An exposed phenylalanine, the only aromatic residue in this site, stands out on the surface that the binder has to cover. It belongs to a phosphopantetheine-binding protein from Rhizobium, a kind of small carrier domain that holds its cargo on a flexible cofactor arm.

Target sequence: PEGEAYARRSYEAPQGEVEQALAAIWTELLGLEQVSRHDHFFELGGHSLLAMRLLSRLKDEIVFSIELSTIFKNPTLSDLARELIIIFLSKNINQRKTPSVDLVSEE

That phenylalanine is F88. Around it on the target's helices lie the greasy residues I85, I86, L89 and I93, ringed by charge: R82 and R96 are positive, E17, E61, D79 and E83 negative. The binder was a 68-residue minibinder whose two helices both face this surface.

Starting design: QITKRILLHDVGNVLEDLREEIEAIRRSGSSKSKRARRRLKMLKQNYSMAKEGKEELERELEEAEEEQ

Predicted structure:
């Protein structure tokens, strides 16, 4: 097989729900048609102001808080999505006590 | 709208990615460098936490089915 030409192609579509949701936000902020799961936010034209806008969008869409540094430390689509899932799982473990508000006060 | 359900769907991909990266470091035989050891430690911690979190969420789902 003559796959070396294909090996230079780095595009891979977002995999899974989180990468797809994140890609939608990235395309909107960066003005792109699509992003690969291997694309780097700052190589695609991102900068500090856009990273803050990304953070704001994420805070609106997820049930847990993240820090701006999370974006800078995990700048590819797949890395950021993975970190968000790890943070989510970490908070779920810390939520070990039974959420024992069984009744919503019957209102 | 990234919810707990959406995040849970992707956990399998996270575990596979982490495992592959851990295996890559081990295959290289370069785990002696300070940088490689630090990354390996981080990857192993993330994998353990993600696996534990996945098991907890699966347990919650199993309990919900028992309430029928």
């Amino acid at each position: 097989p003559e796959g070396e030409a294909y090996a230079r192609r780095s595009y891979e579509a977002p995999q899974g729900e989180v990468e797809q949701a994140l890609a939608a936000i990235w395309t909107e902020l960066l003005g792109l048609e699509q992003v690969s799961r291997h694309d780097h936010f700052f190589e695609l034209g991102g900068h500090s102001l856009l990273a803050m806008r990304l953070l704001s969008r994420l805070k609106d869409e997820i049930v847990f808080s993240i820090e701006l540094s999370t974006i800078f430390k995990n700048p590819t689509l797949s890395d950021l999505a993975r970190e968000l899932i790890i943070i989510f799982l970490s908070k779920n473990i810390n939520q070990r006590k039974t959420p024992s508000v069984d009744l919503v006060s019957e209102e | 709208q990234i919810t707990k359900r959406i995040l849970l769907h992707d956990v399998g991909n996270v575990l596979e990615d982490l495992r592959e990266e851990i295996e890559a470091i081990r295959r290289s035989g370069s785990s002696k460098s300070k940088r490689a050891r630090r990354r390996l430690k981080m990857l192993k911690q993330n994998y353990s936490m993600a696996k534990e979190g996945k098991e907890e969420l699966e347990r919650e789902l199993e309990e919900a089915e028992e309430e029928q």

In the starting model, the binder's I2, L7, V11 and V14 covered nonpolar parts of the site, while D10, D17 and E21 handled polar and charged ones. Everything here, poses and rankings alike, is a computed prediction resting on a model's own judgment of the interface; nothing was measured.

The first mutant carried R59→E, on helix 2. It was computed to be favorable and became the running best. R59 had made no steady contact with the target, whereas E59 formed a salt bridge with the target's R96, and the binder's E56 gained one too. Reversing the charge beside an arginine probably explains the gain.

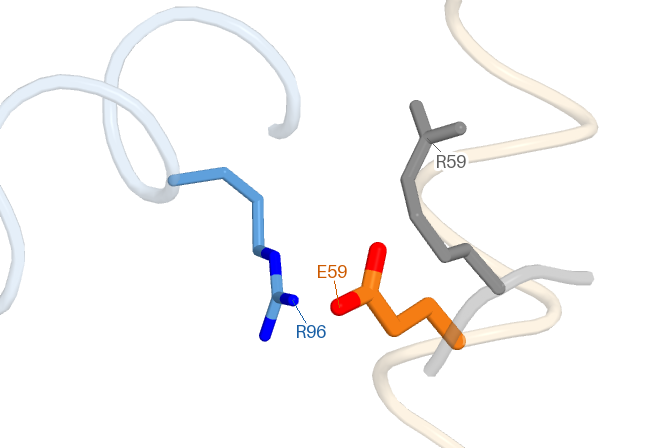
Close-up of R59→E with the target's R96; the old side chain is gray, the new one orange and the target residue blue. The close-ups each come from a single predicted structure, whose polar contacts are dashed; the discussion ignores those that don't recur across predictions.

Next came S31→A, in the loop between the helices. The calculation saw essentially no difference, so the running best stayed as it was. Neither side chain held a steady contact with the target, which fits the flat result; the only new contact was the binder's H9 against E17.

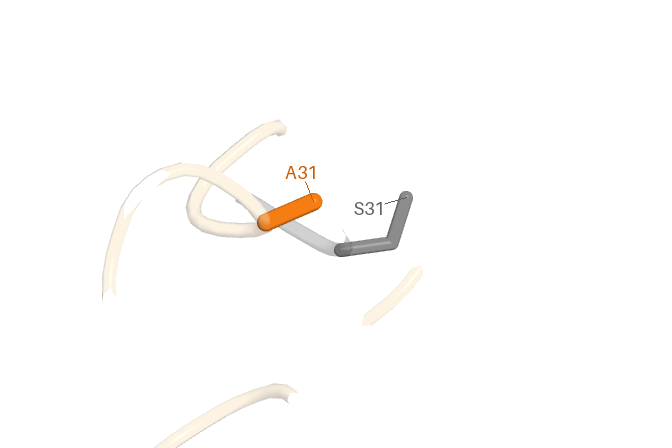
Close-up of S31→A, with no target residue close enough to be drawn.

M49→F put an aromatic ring on helix 2. This mutant was disfavored by the calculation and was dropped. M49 had nestled against I86, L89, S90 and I93 of the target; for F49 the model reached no pose firm enough to read contacts from. The larger, stiffer ring may simply have fitted less well.

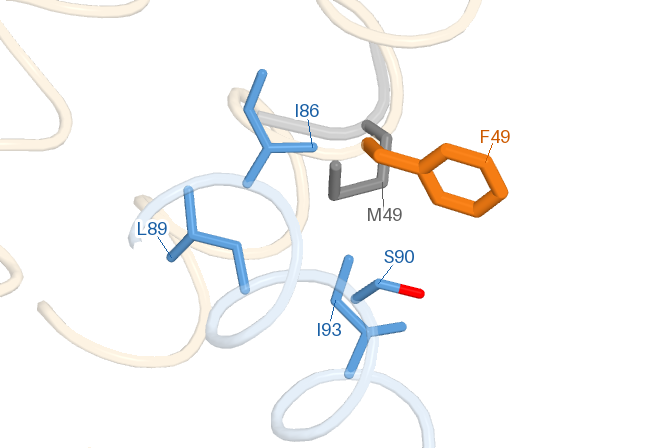
Close-up of M49→F, the variant laid onto the earlier design's pose, with the target's I86, L89, S90 and I93.

The mutant D10→H/E52→D/E56→D changed one residue on helix 1 and two on helix 2. It was less likely to bind, by the model, and was not kept. D10's side chain had hydrogen-bonded to the backbone of E17 and V18, E52 had touched I93, and E56 had paired with R96. No trustworthy pose replaced these, and the three changes cannot be separated, though histidine does lack aspartate's carboxylate.

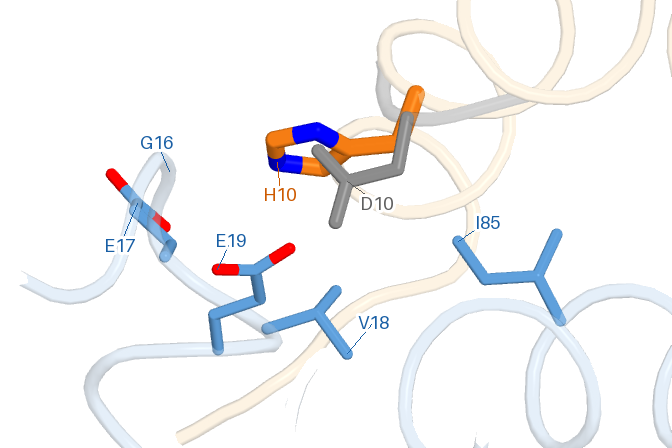
Close-up of D10→H with the target's G16, E17, V18, E19 and I85.

L18→E placed a negative charge on helix 1. It was computed to be strongly unfavorable, and the running best stood. L18 had made only light contact with R82, and E18 gave no dependable pose. On charge alone, glutamate near an arginine might have looked suitable, so the contacts do not explain so large a loss.

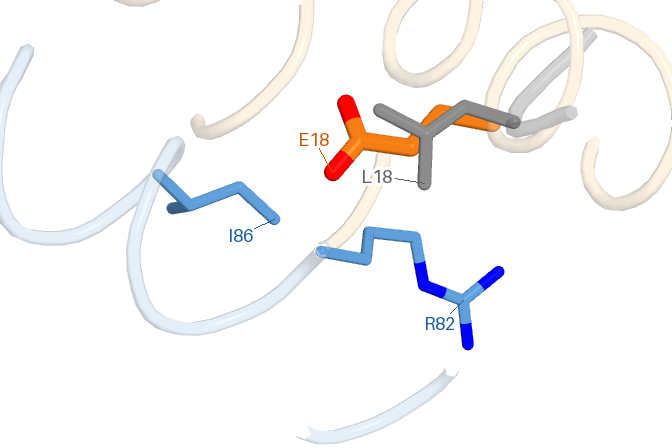
Close-up of L18→E with the target's R82 and I86.

I6→A/M49→V trimmed one side chain on each helix. The calculation favored this mutant by a wide margin, and it became the running best. A6 still rested against E17, as I6 had. V49 kept L89 and S90 but gave up I86 and I93. Fewer contacts do not account for a large gain, and nothing shows which change brought it.

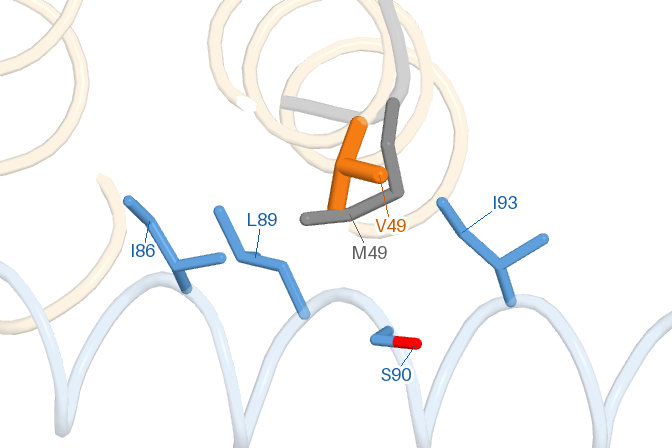
Close-up of M49→V with the target's I86, L89, S90 and I93.

With those changes in place, I2→F/V14→D/E21→D was tried, altering the N-terminal loop and two positions on helix 1. It was far less likely to bind, by the model, and was discarded. F2 kept I2's neighbors V18, A21 and I62, and D21 kept the salt bridge with R82. D14 held on to R82 but lost I85, so a charged group at a partly greasy spot is a plausible cost, though not an isolated one.

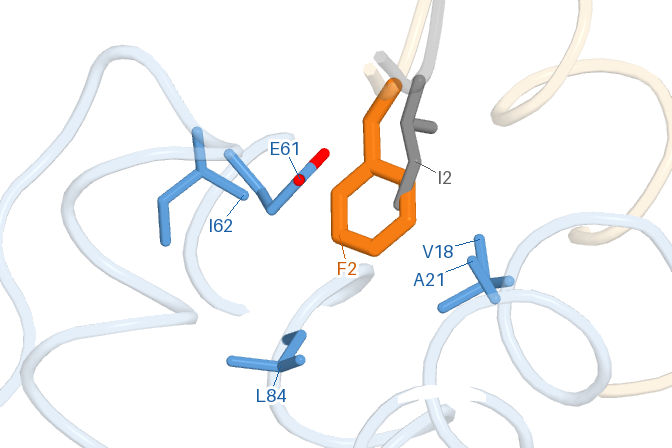
Close-up of I2→F with the target's V18, A21, E61, I62 and L84.

I2→A then tested the loop position by itself. It was heavily disfavored by the calculation, leaving the running best in place. I2 had packed against V18, A21 and I62; A2 held none of them steadily. K4 also came away from F88, and D10 from E17. Alanine is probably too small to fill the space that isoleucine occupied.

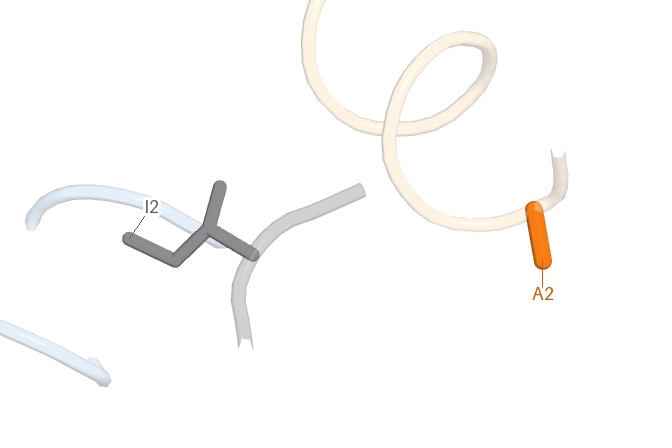
Close-up of I2→A, the old binder laid onto the new pose, with no target residue close enough to be drawn.

L7→I/L18→Q/V49→Y combined two helix 1 changes with one on helix 2. This mutant was computed to be much less favorable, and it was set aside. I7 touched I85 and L89 as well as F88, but Q18 made only slight contact with R82 and I86. Y49 left L89 for I93 and P99, keeping S90. Elsewhere N46 lost I86, L57 lost F88 and E63 lost its salt bridge with R96. The bulk of tyrosine may have contributed to this rearrangement, but the changes were not separated.

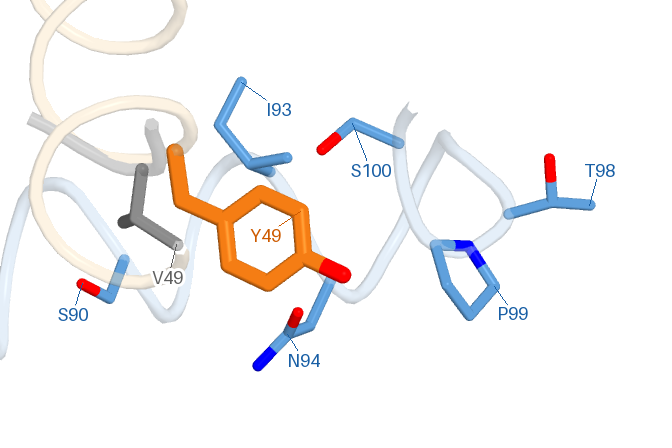
Close-up of V49→Y, the old binder laid onto the new pose, with the target's S90, I93, N94, T98, P99 and S100.

D10→Q/E56→D returned to two charged positions. It was disfavored by the calculation, and the running best did not change. Q10's side chain hydrogen-bonded to the backbone of Q15 rather than to that of E17 and V18, while D56 had only faint contact with I93 and R96, without E56's salt bridge. Aspartate's shorter reach could explain that last loss; how much each change cost is unknown.

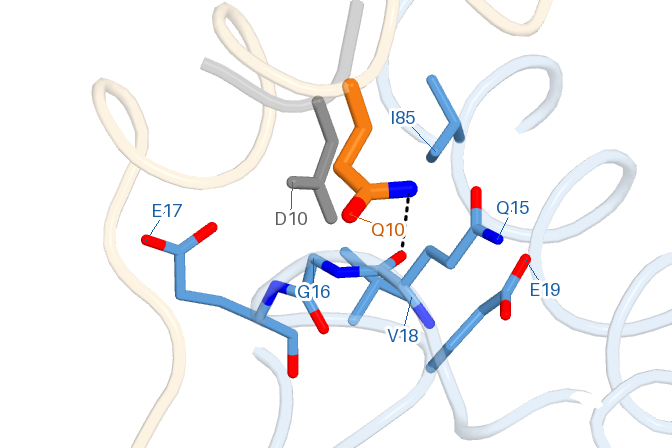
Close-up of D10→Q with the target's Q15, G16, E17, V18, E19 and I85.

N13→Y/M42→R/A64→E altered three positions that had no steady contact with the target. The mutant was more likely to bind, by the model, and became the running best. Y13 now lay against Q15 and G16, R42 formed a salt bridge with E83, and D17 gained one with R37. E64 still touched nothing steadily. Opposite charges meeting at E83 would suit the improvement, but the credit cannot be divided.

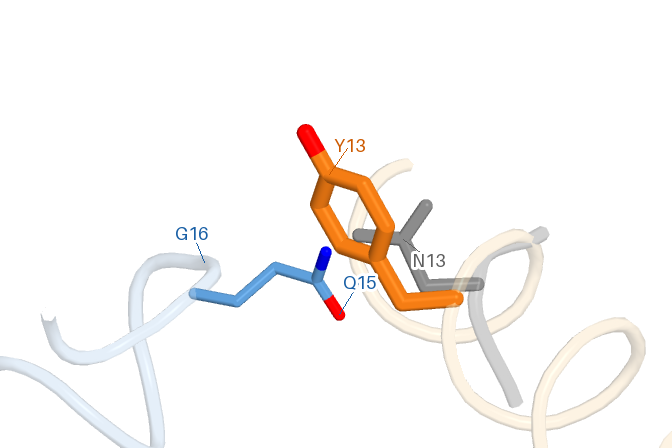
Close-up of N13→Y with the target's Q15 and G16.

On this new background, L18→M/E21→K/E60→D was modelled. It was computed to be far less favorable and was rejected. M18 moved from R82 to I86, and K21 sat near R82 with the same charge, where E21 had made a salt bridge. D60 exchanged a hydrogen bond to N92 for a salt bridge with R96. D17 switched from R37 to R82, and E63 lost R96. Repulsion between K21 and R82 is the likeliest single cost, though unproven.

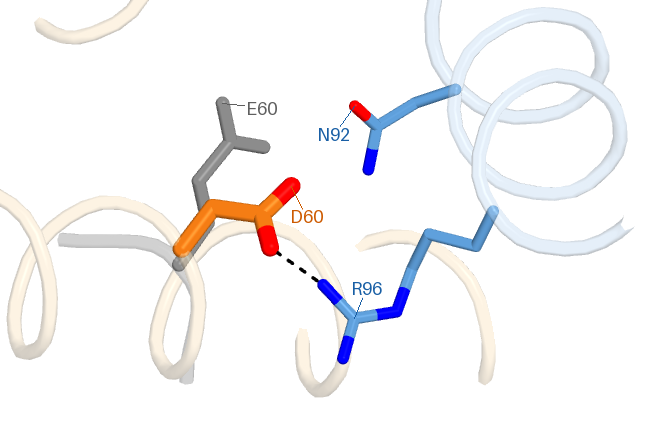
Close-up of E60→D with the target's N92 and R96.

L7→R/Y13→R/A50→I put two arginines on helix 1 and a larger aliphatic residue on helix 2. The calculation disfavored it strongly, so nothing carried forward. L7 had packed on F88, Y13 on Q15 and G16, and A50 had only grazed L89. None of the replacements settled into a reliable pose. A charge in place of L7 seems poorly matched to F88, but the changes came together.

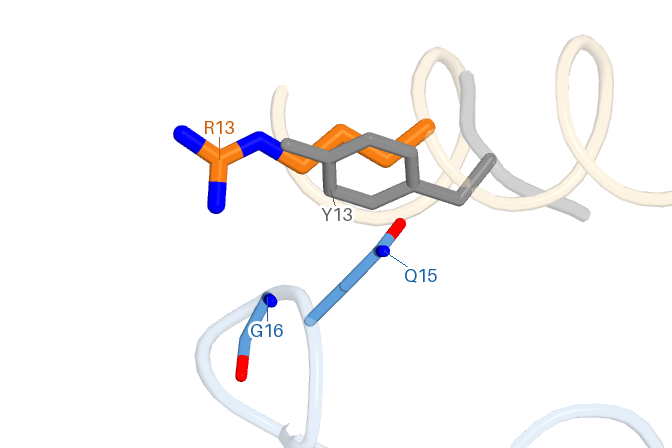
Close-up of Y13→R with the target's Q15 and G16.

V14→Y enlarged a side chain in the middle of helix 1. It was much less likely to bind, by the model, and was abandoned. Y14 kept V14's contacts with R82 and I85 and added I86 and L89, yet the whole pose shifted: I2 lost V18, D17 lost its salt bridge with R37, and L18 lost R82. The extra bulk probably pushed the binder out of place.

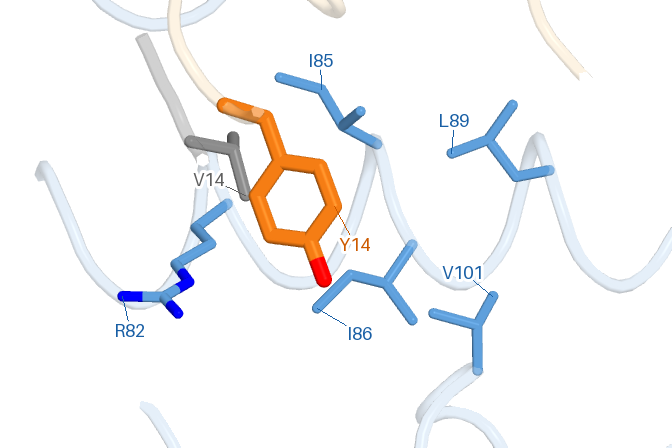
Close-up of V14→Y with the target's R82, I85, I86, L89 and V101.

E60→R reversed a charge on helix 2. It was computed to be unfavorable, and the running best remained. R60 preserved the hydrogen bond to N92, and D10 even gained contact with V18, so the listed contacts do not explain the loss. Added positive charge in the neighborhood of R96 is a possible reason.

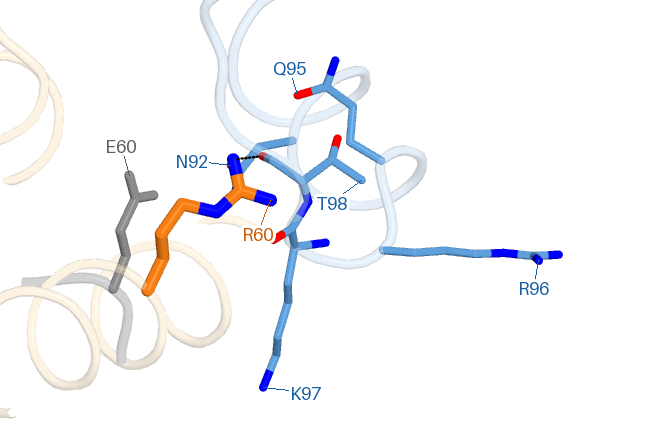
Close-up of E60→R with the target's N92, Q95, R96, K97 and T98.

L18→K/A50→S/E63→A touched both helices. The result was strongly disfavored by the calculation and went no further. K18 lost L18's contact with R82, S50 grazed L89 just as A50 had, and A63 could not form E63's salt bridge with R96. The pose shifted as well, costing I2 its contact with V18 and D17 its salt bridge with R37. Lysine facing an arginine is an unpromising match, but it was not tested alone.

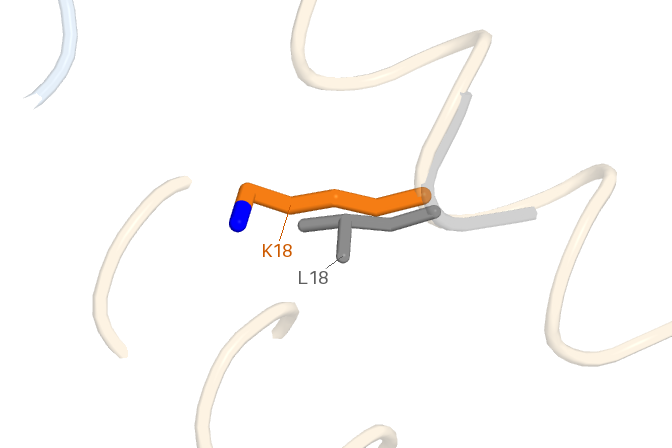
Close-up of L18→K, the old binder laid onto the new pose, with no target residue close enough to be drawn.

V14→I/V49→I/E60→W brought in three larger nonpolar side chains. It was computed to be much less favorable, so the running best held. I14 kept R82 and I85, while I49 gave up L89 and S90 for I86. W60 packed on N92 without E60's hydrogen bond, and V11 lost L89. Added size may have disturbed the fit, but no one change can be blamed.

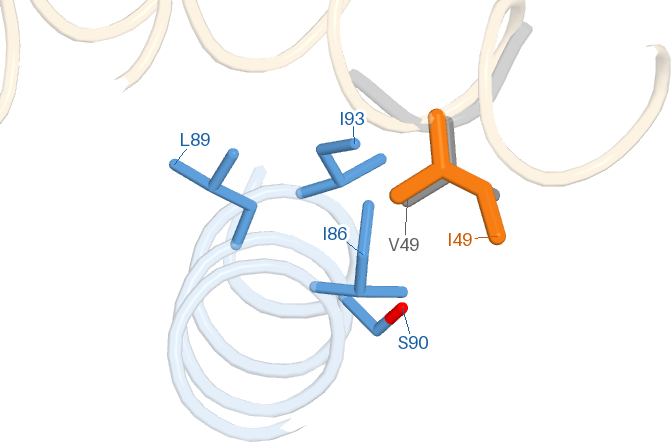
Close-up of V49→I with the target's I86, L89, S90 and I93.

S31→A was then repeated on the improved background. Again the model ranked it level with the running best, which was left unchanged. Position 31 still had no steady contact, and the one difference, D10 losing I85, made no visible mark on the ranking.

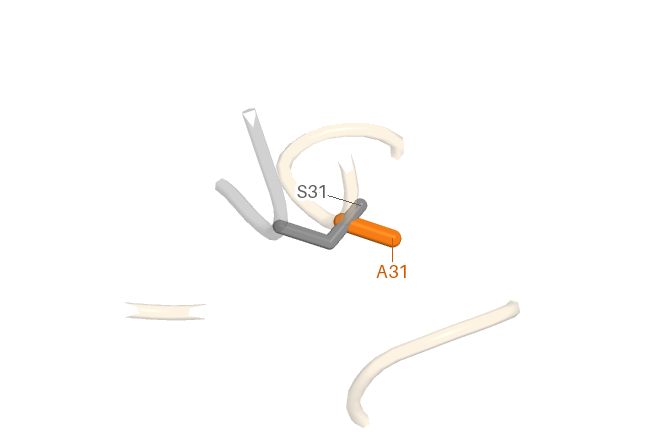
Close-up of S31→A on the later background, with no target residue close enough to be drawn.

The best design overall was therefore the N13→Y/M42→R/A64→E mutant, which also carried R59→E, I6→A and M49→V. It was predicted to be far more favorable than the starting design.

Final design: QITKRALLHDVGYVLEDLREEIEAIRRSGSSKSKRARRRLKRLKQNYSVAKEGKEELEEELEEEEEEQ

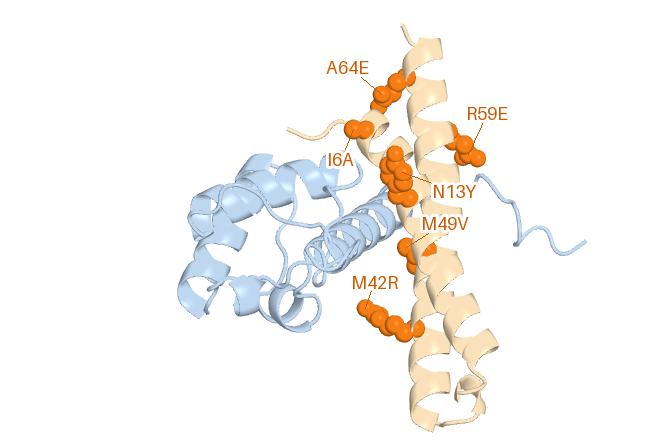
The whole final complex, with the target pale blue, the binder pale orange and the side chains that differ from the start shown as orange spheres.

What the predictions favor for this target is a closely fitted nonpolar core with matched charges around it. On the binder, I2 should stay a mid-sized aliphatic: alanine alone was costly, and phenylalanine failed only in company. V14 faces R82 and I85, and tyrosine there was too much by itself. L7, against F88, is best left as leucine, though its replacements were never tested singly. L18 looks modest but lost heavily as glutamate alone, and glutamine, methionine and lysine all appeared in losing combinations. Position 49 seems to prefer valine, with the doubt that its gain came alongside I6→A.

Around that core, the target's arginines call for acidic partners: E21 for R82, D17 for R37, and E56, E59 and E63 for R96. Only E59 was shown to help by itself. D10 is worth keeping for its side chain's hydrogen bonds to the backbone of E17 and V18, and E60 for N92, where arginine alone was worse. R42 opposite E83 and Y13 over Q15 and G16 look useful but arrived together. The things to avoid are extra bulk at positions 14 and 49, lost volume at position 2, and positive charge facing R82 or R96. The loop residue at 31 appears free to vary, at least between serine and alanine.